A glutamate on a helix, with a proline just before it and an arginine one turn beyond, marks the site this nanobody is modelled to occupy. The target is regulatory protein Spx from Pseudomonadota, possibly just one domain of it. All structures and binding effects described here are computed, and none has been measured.

Target sequence: MITVFGIRNCDTMKKAFAWLEANGVPYEFCDYRQPGVVAALLPEWNRHAGWQALLNTRGLTWRRLAADERAGIDEERALSLMVAHPTLIRRPVVACGGQLLVGFSPECFASLLDAGSVGQRMPDGEAVQGGHGS

Starting nanobody: QVQLQESGGGLVQPGGSLRLSCAASGFTFSDYTMSWVRQAPGEGREWVSTISRDGSRTYYADSVEGRFTIARDNVKNTLYLLMDSLKSDDTAVYYCARVNLSRASSIFDYWGQGTQVTVSS

This is the structural model for those sequences.
């Protein structure tokens, strides 16, 4: 079972859900706009993926920031901004077996099939060995 | 077995201060992000504050920012909440909670028993 964090009404999230469903990967969803979710999880997300991978600089929320807030951004400021504005976090964030995936692409998500996640099916029913390193 | 044990609650007048403690055992405390969560009578649970595993990052709910300070001592395996300028709205049971990265339905996997804070004139 994997956990998908994000915001449901978003084209990127719809693509991620469609991919997971088409590949038979079971998942649970958590909307990270819920109070306290980002603040509780972001320290660990940053440790695994890094703030630069988490920060969405292509969206409307980023463009609406003052220029001095964007200029020279560092880890501390990026984390603060993401807690204050969860829409600045790239979505989805996927936690699976000590691995963290940020953003959607079929190439990136394909690793979920290798990490012992079930594709469309698991008719054999036995995992012999999981992935190494996560 | 994972244990979280809160203490330091009590009755205090508005404007007063309290220091809550949470003793952790049964796990490697320094490996976990920790939070304080509170529950007022008849209310749902409300997130109060979070501190990263090494203490370098702290976050607060808007309702307590500037008045509460979260801290941790990874040598003593203890989480703290320093509460200043207490208001009647702060009356609640305060819980120490351990964050779990991999859970969607509950980001907190273990809770303490809670300690009562009552703010009344």
């Amino acid at each position: 079972m994997i956990t998908v964090f994000g915001i449901r009404n978003c084209d990127t999230m719809k693509k991620a859900f469609a991919w997971l469903e088409a590949n038979g990967v079971p998942y649970e969803f958590c909307d990270y706009r819920q109070p306290g979710v980002v603040a509780a999880l972001l320290p660990e997300w940053n440790r695994h993926a890094g703030w630069q991978a988490l920060l969405n600089t292509r969206g409307l929320t980023w463009r609406r920031l003052a220029a001095d807030e964007r200029a020279g951004i560092d880890e501390e400021r990026a984390l603060s901004l993401m807690v204050a504005h969860p829409t600045l976090i790239r979505r989805p964030v996927v936690a699976c077996g000590g691995q963290l995936l940020v953003g959607f692409s079929p190439e990136c998500f394909a690793s979920l099939l290798d990490a012992g996640s079930v594709g469309q099916r698991m008719p054999d029913g036995e995992a012999v060995q999981g992935g190494h390193g996560s | 077995q994972v244990q979280l044990q809160e203490s330091g609650g009590g009755l205090v007048q508005p404007g007063g201060s309290l220091r809550l403690s949470c003793a952790a055992s049964g796990f490697t405390f320094s490996d976990y992000t920790m939070s304080w969560v509170r529950q007022a009578p008849g209310e749902g649970r409300e997130w109060v504050s979070t501190i990263s595993r090494d203490g370098s990052r702290t976050y607060y709910a808007d309702s307590v920012e500037g008045r509460f300070t979260i801290a941790r001592d990874n040598v003593k395996n203890t989480l703290y909440l320093l509460m200043d300028s207490l208001k009647s709205d702060d009356t609640a049971v305060y819980y120490c909670a351990r964050v779990n990265l991999s859970r969607a339905s509950s980001i907190f996997d273990y809770w303490g028993q809670g300690t009562q804070v009552t703010v009344s004139s």

Numbering runs sequentially along each chain, without an antibody scheme. That glutamate, target Glu44, takes a hydrogen bond from binder Thr33 and a salt bridge from binder Arg53. CDR2 covers target Ala39, Ala40 and Pro43 and extends to Glu75 and Leu79, while CDR3 reaches target Leu41 and the strand residues Thr3 and Glu28. Each candidate is built on the best design so far and compared with it.

We begin with p.Asp31Asn in CDR1, where the aspartate has no stable contact with the target. For this binder, the change is predicted to help binding, and it is kept. The pose shifts and the asparagine grazes target Asp124, so the benefit may come from removing a negative charge near another.

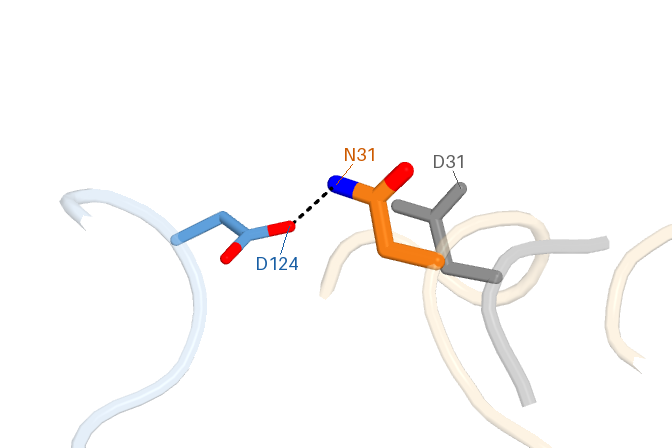
The p.Asp31Asn change near target Asp124, with the old side chain gray, the new one orange and target residues blue. Dashes in these pictures mark polar contacts in a single prediction; some don't hold up in repeat predictions, and the text doesn't count them.

Next comes p.Asn100Asp/p.Ser105Leu in CDR3, where the asparagine has no regular partner and the serine brushes target Glu28. In this variant, predicted recognition is poorer than in the best design so far. The aspartate pairs with target Arg121 and the leucine rests on Glu28, but binder Ile107 loses target Val37. That loss may outweigh the gains, though neither change can be blamed alone.

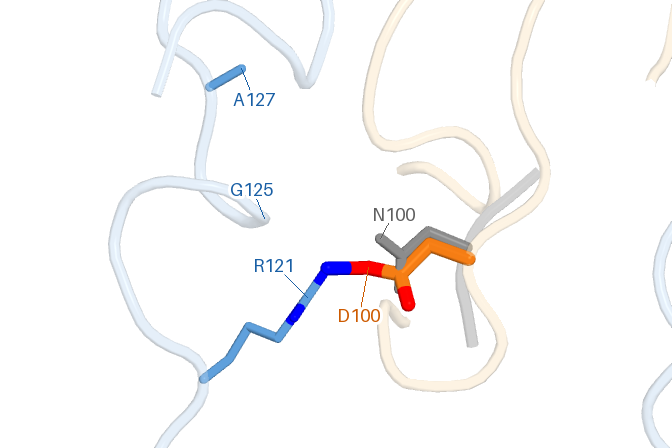
The p.Asn100Asp change with target Arg121, Gly125 and Ala127.

In p.Tyr32Arg/p.Ser105Met, the same serine changes along with a CDR1 tyrosine that hydrogen-bonds to the backbone of target Asp124. The pair seems to hurt modelled binding. The arginine forms salt bridges with target Asp124 and Glu126, and the methionine only skims Glu28. The pose also moves and binder Ala104 loses a backbone hydrogen bond to target Thr3, perhaps the price of the new charge pairing.

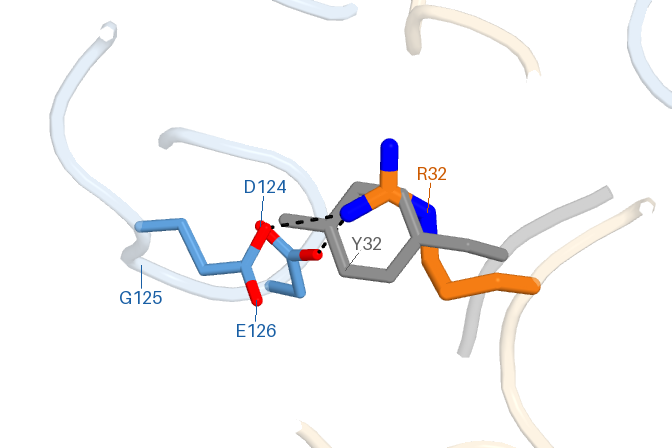
The p.Tyr32Arg change with target Asp124, Gly125 and Glu126.

The change p.Ser52Met replaces a CDR2 serine lying against target Pro43. As a result, predicted affinity falls sharply. The nanobody can no longer be placed reliably, and I suspect there is too little room beside the proline ring for a long side chain.

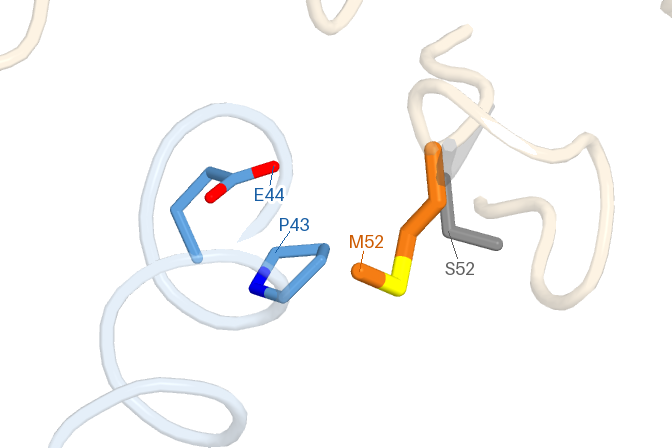
The p.Ser52Met change with target Pro43 and Glu44.

With p.Ser106His, a ring replaces a CDR3 serine that makes no lasting target contact. The variant comes out about level in predicted affinity and is not kept. The pose shifts and binder Leu101 meets target His48, but the histidine finds no steady partner either, which probably explains the indifference.

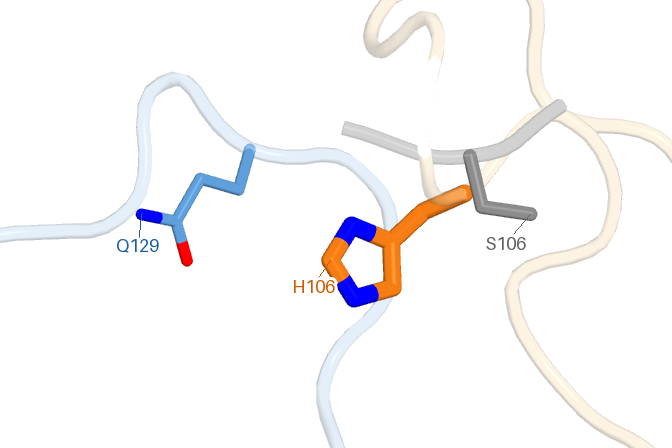
The p.Ser106His change with target Gln129.

The candidate p.Val99Leu lengthens a CDR3 side chain that sits on target Ala40. Upon this change, the complex is predicted to form far less readily. No trustworthy pose emerges, but the valine may fill a space too tight for an extra carbon.

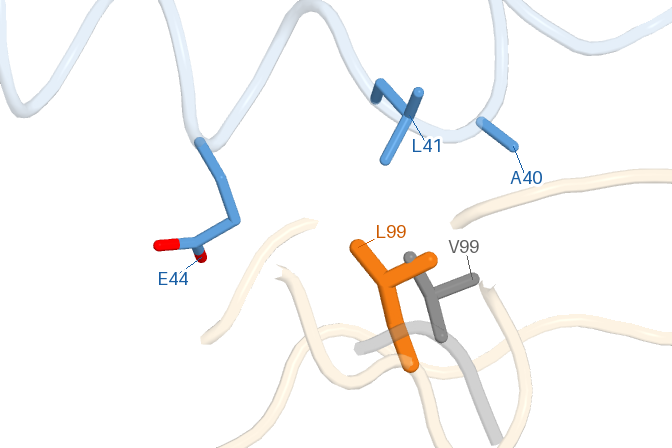
The p.Val99Leu change with target Ala40, Leu41 and Glu44.

Further along CDR3, p.Arg103Ser removes an arginine with no consistent target contact. The change is predicted to be roughly neutral for binding and is left behind. The serine just reaches target Thr3, and the lost charge apparently contributes little.

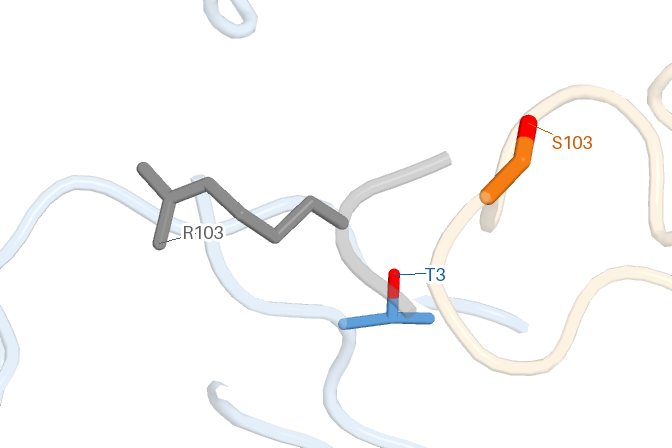
The p.Arg103Ser change near target Thr3, with the old binder laid onto the new pose.

The CDR3 pair p.Leu101Ile/p.Tyr110Ser alters a leucine touching target Leu41 and Glu44 and a tyrosine touching target Gly130. Predicted recognition improves, and both changes are carried forward. The isoleucine keeps the leucine's partners, the serine has no steady contact, and binder Ala104 loses its backbone bond to target Thr3. These contacts do not explain the gain, and neither change can take the credit alone.

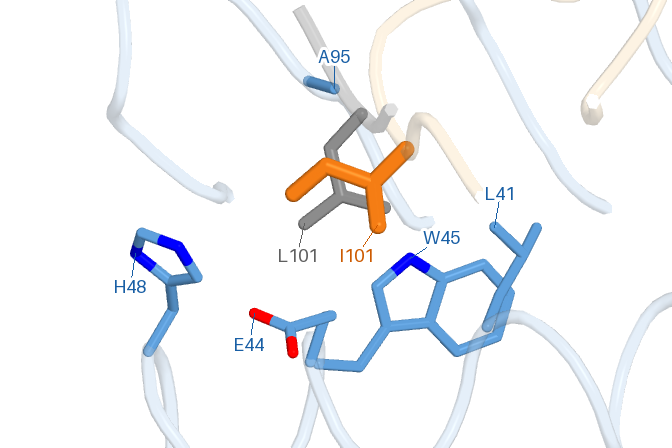
The p.Leu101Ile change with target Leu41, Glu44, Trp45, His48 and Ala95.

Back in CDR1, p.Thr33Gln replaces the threonine that hydrogen-bonds to target Glu44. This seems to hurt modelled binding badly, leaving no dependable pose. Glutamine can also donate a hydrogen bond, so its greater length is the likelier trouble.

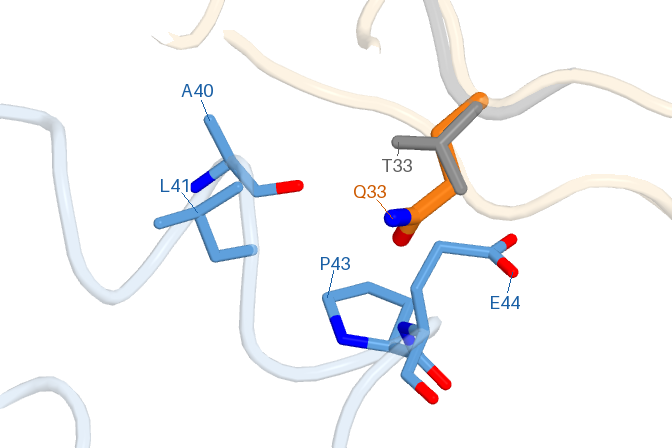
The p.Thr33Gln variant laid onto the earlier design's pose, with target Ala40, Leu41, Pro43 and Glu44.

The change p.Ala104Gly trims a CDR3 alanine resting on target Thr3 and Glu28. Predicted affinity roughly holds, and the alanine stays. In a shifted pose, the glycine makes a backbone hydrogen bond to Thr3 while binder Ser102 loses its own, and binder Ile101 and Ile107 pick up target His48 and Phe5, respectively. Gains and losses plausibly cancel.

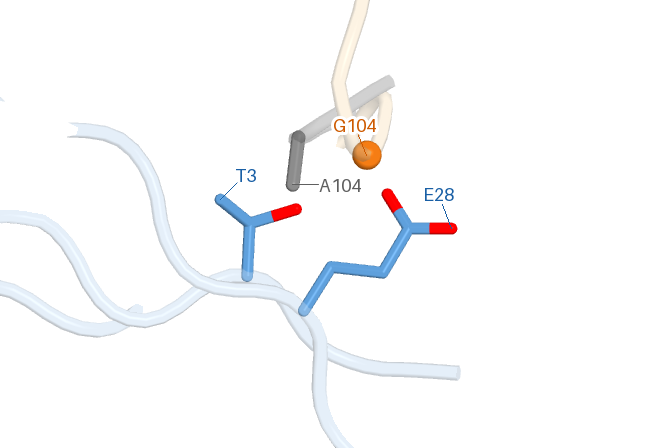
The p.Ala104Gly change with target Thr3 and Glu28, the old binder laid onto the new pose.

In CDR2, p.Arg53Trp replaces an arginine that forms a salt bridge with target Glu44 but also lies against the like-charged target Arg47. The variant shows about the same predicted affinity and is not adopted. The tryptophan covers target Pro43 and Arg47, and binder Asn31 gains a backbone hydrogen bond to Arg47. New contacts and reduced repulsion may repay the lost salt bridge.

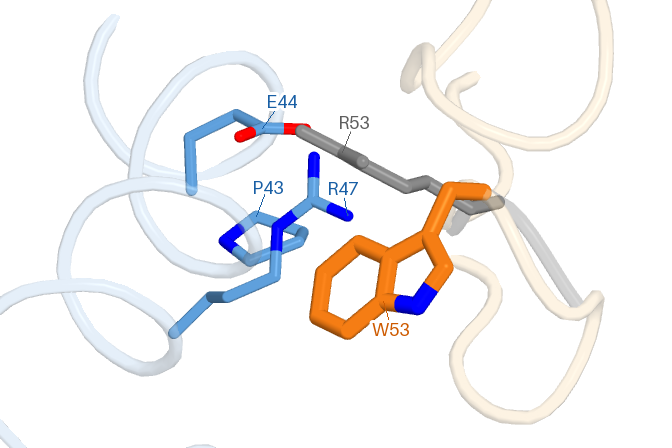
The p.Arg53Trp change with target Pro43, Glu44 and Arg47.

The candidate p.Ser52Leu/p.Ile107Leu changes the serine on target Pro43 and a CDR3 isoleucine on target Val37 and Leu41. With both in place, the complex is expected to form far less readily, and its geometry is uncertain. Crowding at binder position 52 would fit the methionine result, although the altered branching at 107 could contribute.

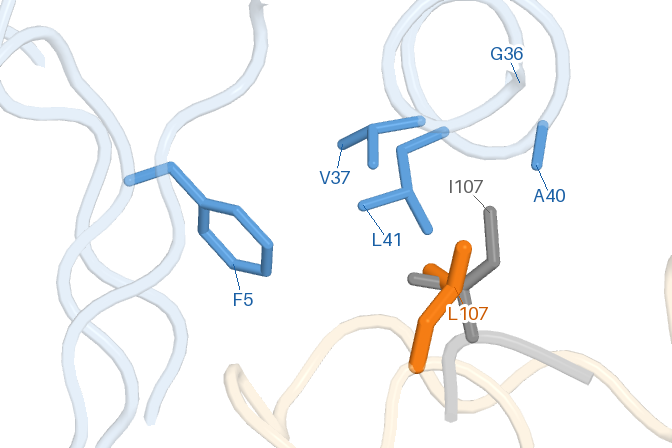
The p.Ile107Leu change with target Phe5, Gly36, Val37, Ala40 and Leu41.

In p.Ile101Lys/p.Ser105Asn, the outgoing isoleucine lies on target Leu41 and Glu44, and the serine lightly touches target Glu28. Together the changes are predicted to hinder binding severely. The asparagine hydrogen-bonds to Glu28, but the lysine finds no stable contact. Losing the hydrophobic packing at 101 is my guess at the cause, though the pair does not isolate it.

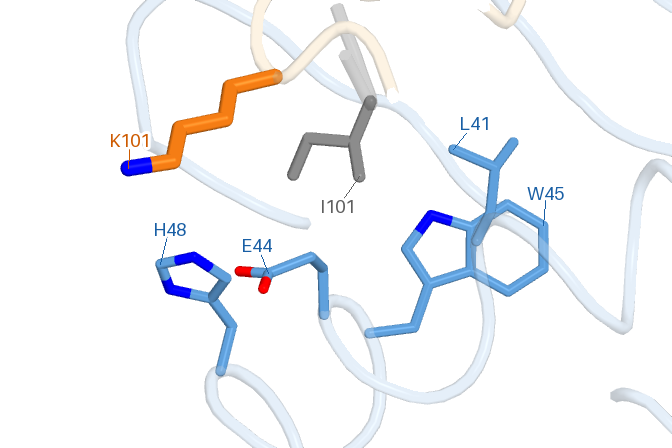
The p.Ile101Lys change with target Leu41, Glu44, Trp45 and His48.

With p.Arg53Ile we return to the arginine spanning target Glu44 and Arg47. Predicted recognition is far poorer than in the best design so far. The isoleucine hardly reaches Glu44 and leaves Arg47 uncovered. Like tryptophan it gives up the salt bridge, but it seems too short to supply packing in exchange.

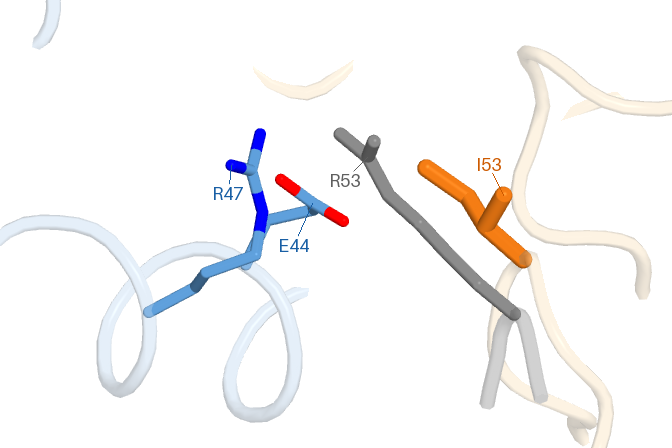
The p.Arg53Ile change with target Glu44 and Arg47.

The change p.Thr33Leu puts a hydrocarbon side chain in place of the threonine bonded to target Glu44. It appears very damaging to modelled binding, and no convincing pose is found. Taken with glutamine, this suggests the position needs a compact residue, probably with its hydroxyl.

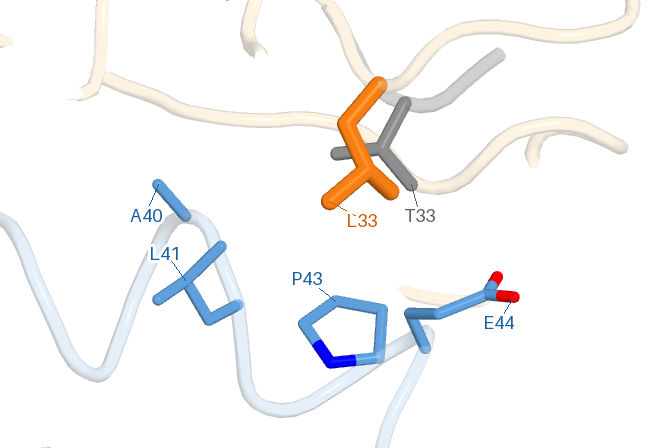
The p.Thr33Leu change with target Ala40, Leu41, Pro43 and Glu44.

In p.Ile107Gln, an amide replaces the isoleucine nestled against target Val37 and Leu41. As a result, computed affinity drops steeply. The pose shifts, yet the glutamine still touches both residues. Their nonpolar side chains offer it no hydrogen bonds, so burying it there is likely costly.

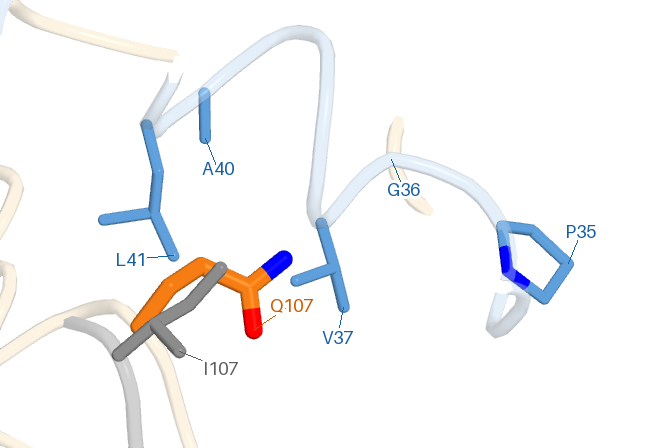
The p.Ile107Gln change with target Pro35, Gly36, Val37, Ala40 and Leu41, the old binder laid onto the new pose.

The CDR2 change p.Arg57Phe replaces an arginine that forms a salt bridge with target Glu75 and leans on target Leu79. This variant shows a predicted gain in affinity and is kept. The ring lies across target Glu75, Glu76 and Leu79, and binder Thr33 adds packing against target Glu44. Covering this stretch of helix seems worth more than the charge pair.

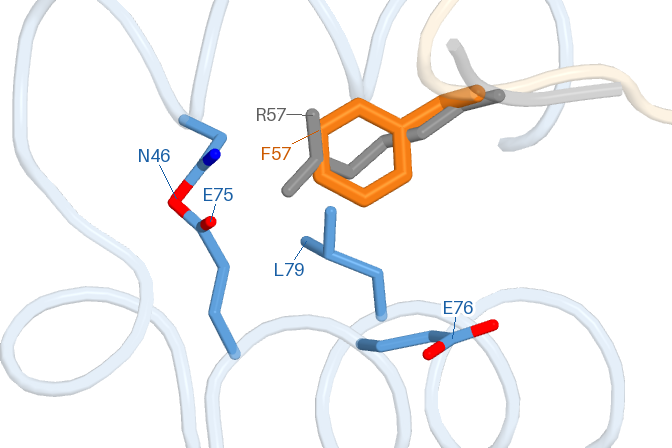
The p.Arg57Phe change with target Asn46, Glu75, Glu76 and Leu79.

On this new background, p.Arg53Trp again replaces the arginine between target Glu44 and Arg47. The complex is predicted to form about as readily, so the arginine stays. As before, the tryptophan meets target Pro43 and Arg47 and binder Asn31 gains a backbone bond to Arg47, suggesting the same even trade.

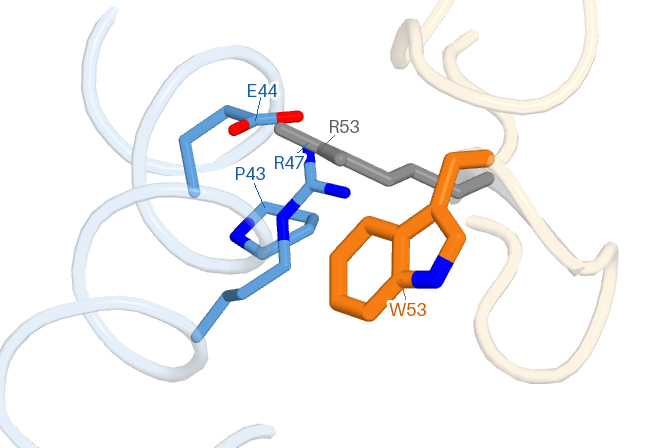
The p.Arg53Trp change with target Pro43, Glu44 and Arg47, the old binder laid onto the new pose.

The best design overall carries p.Asp31Asn/p.Arg57Phe/p.Leu101Ile/p.Tyr110Ser. It is predicted to bind far better than the starting nanobody, with moderate confidence in the modelled interface.

Final sequence: QVQLQESGGGLVQPGGSLRLSCAASGFTFSNYTMSWVRQAPGEGREWVSTISRDGSFTYYADSVEGRFTIARDNVKNTLYLLMDSLKSDDTAVYYCARVNISRASSIFDSWGQGTQVTVSS

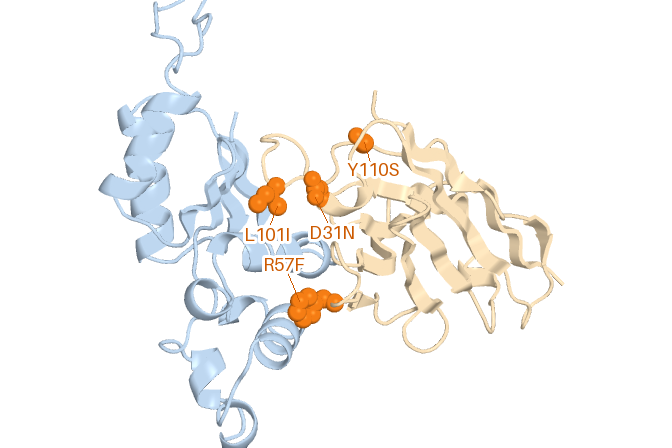
The whole final complex, with the target pale blue, the binder pale orange and side chains that differ from the start as orange spheres.

Against this target, the predictions favor a close fit along the helix from Ala39 to His48. On the binder, that means compact residues: Thr33 bonding to target Glu44, Ser52 against target Pro43, and valine rather than leucine at 99. They favor aliphatic side chains at binder positions 101 and 107, the former beside target Glu44, Trp45 and His48 and the latter on target Phe5 and Leu41. Binder position 53 seems to need the reach of arginine or tryptophan, 57 does better with an aromatic ring over target Leu79, and 31 with a neutral amide. Binder Trp47, Thr50, Tyr59 and Phe108 complete the interface but are untested, while 103, 104 and 106 tolerate the changes tried.

The predictions argue against added bulk at binder positions 33, 52 and 99, a short branched residue at 53, and polar side chains at 107 and probably 101. They also give no encouragement to new salt bridges with the target's C-terminal stretch, favoring well-fitted packing on the helices instead.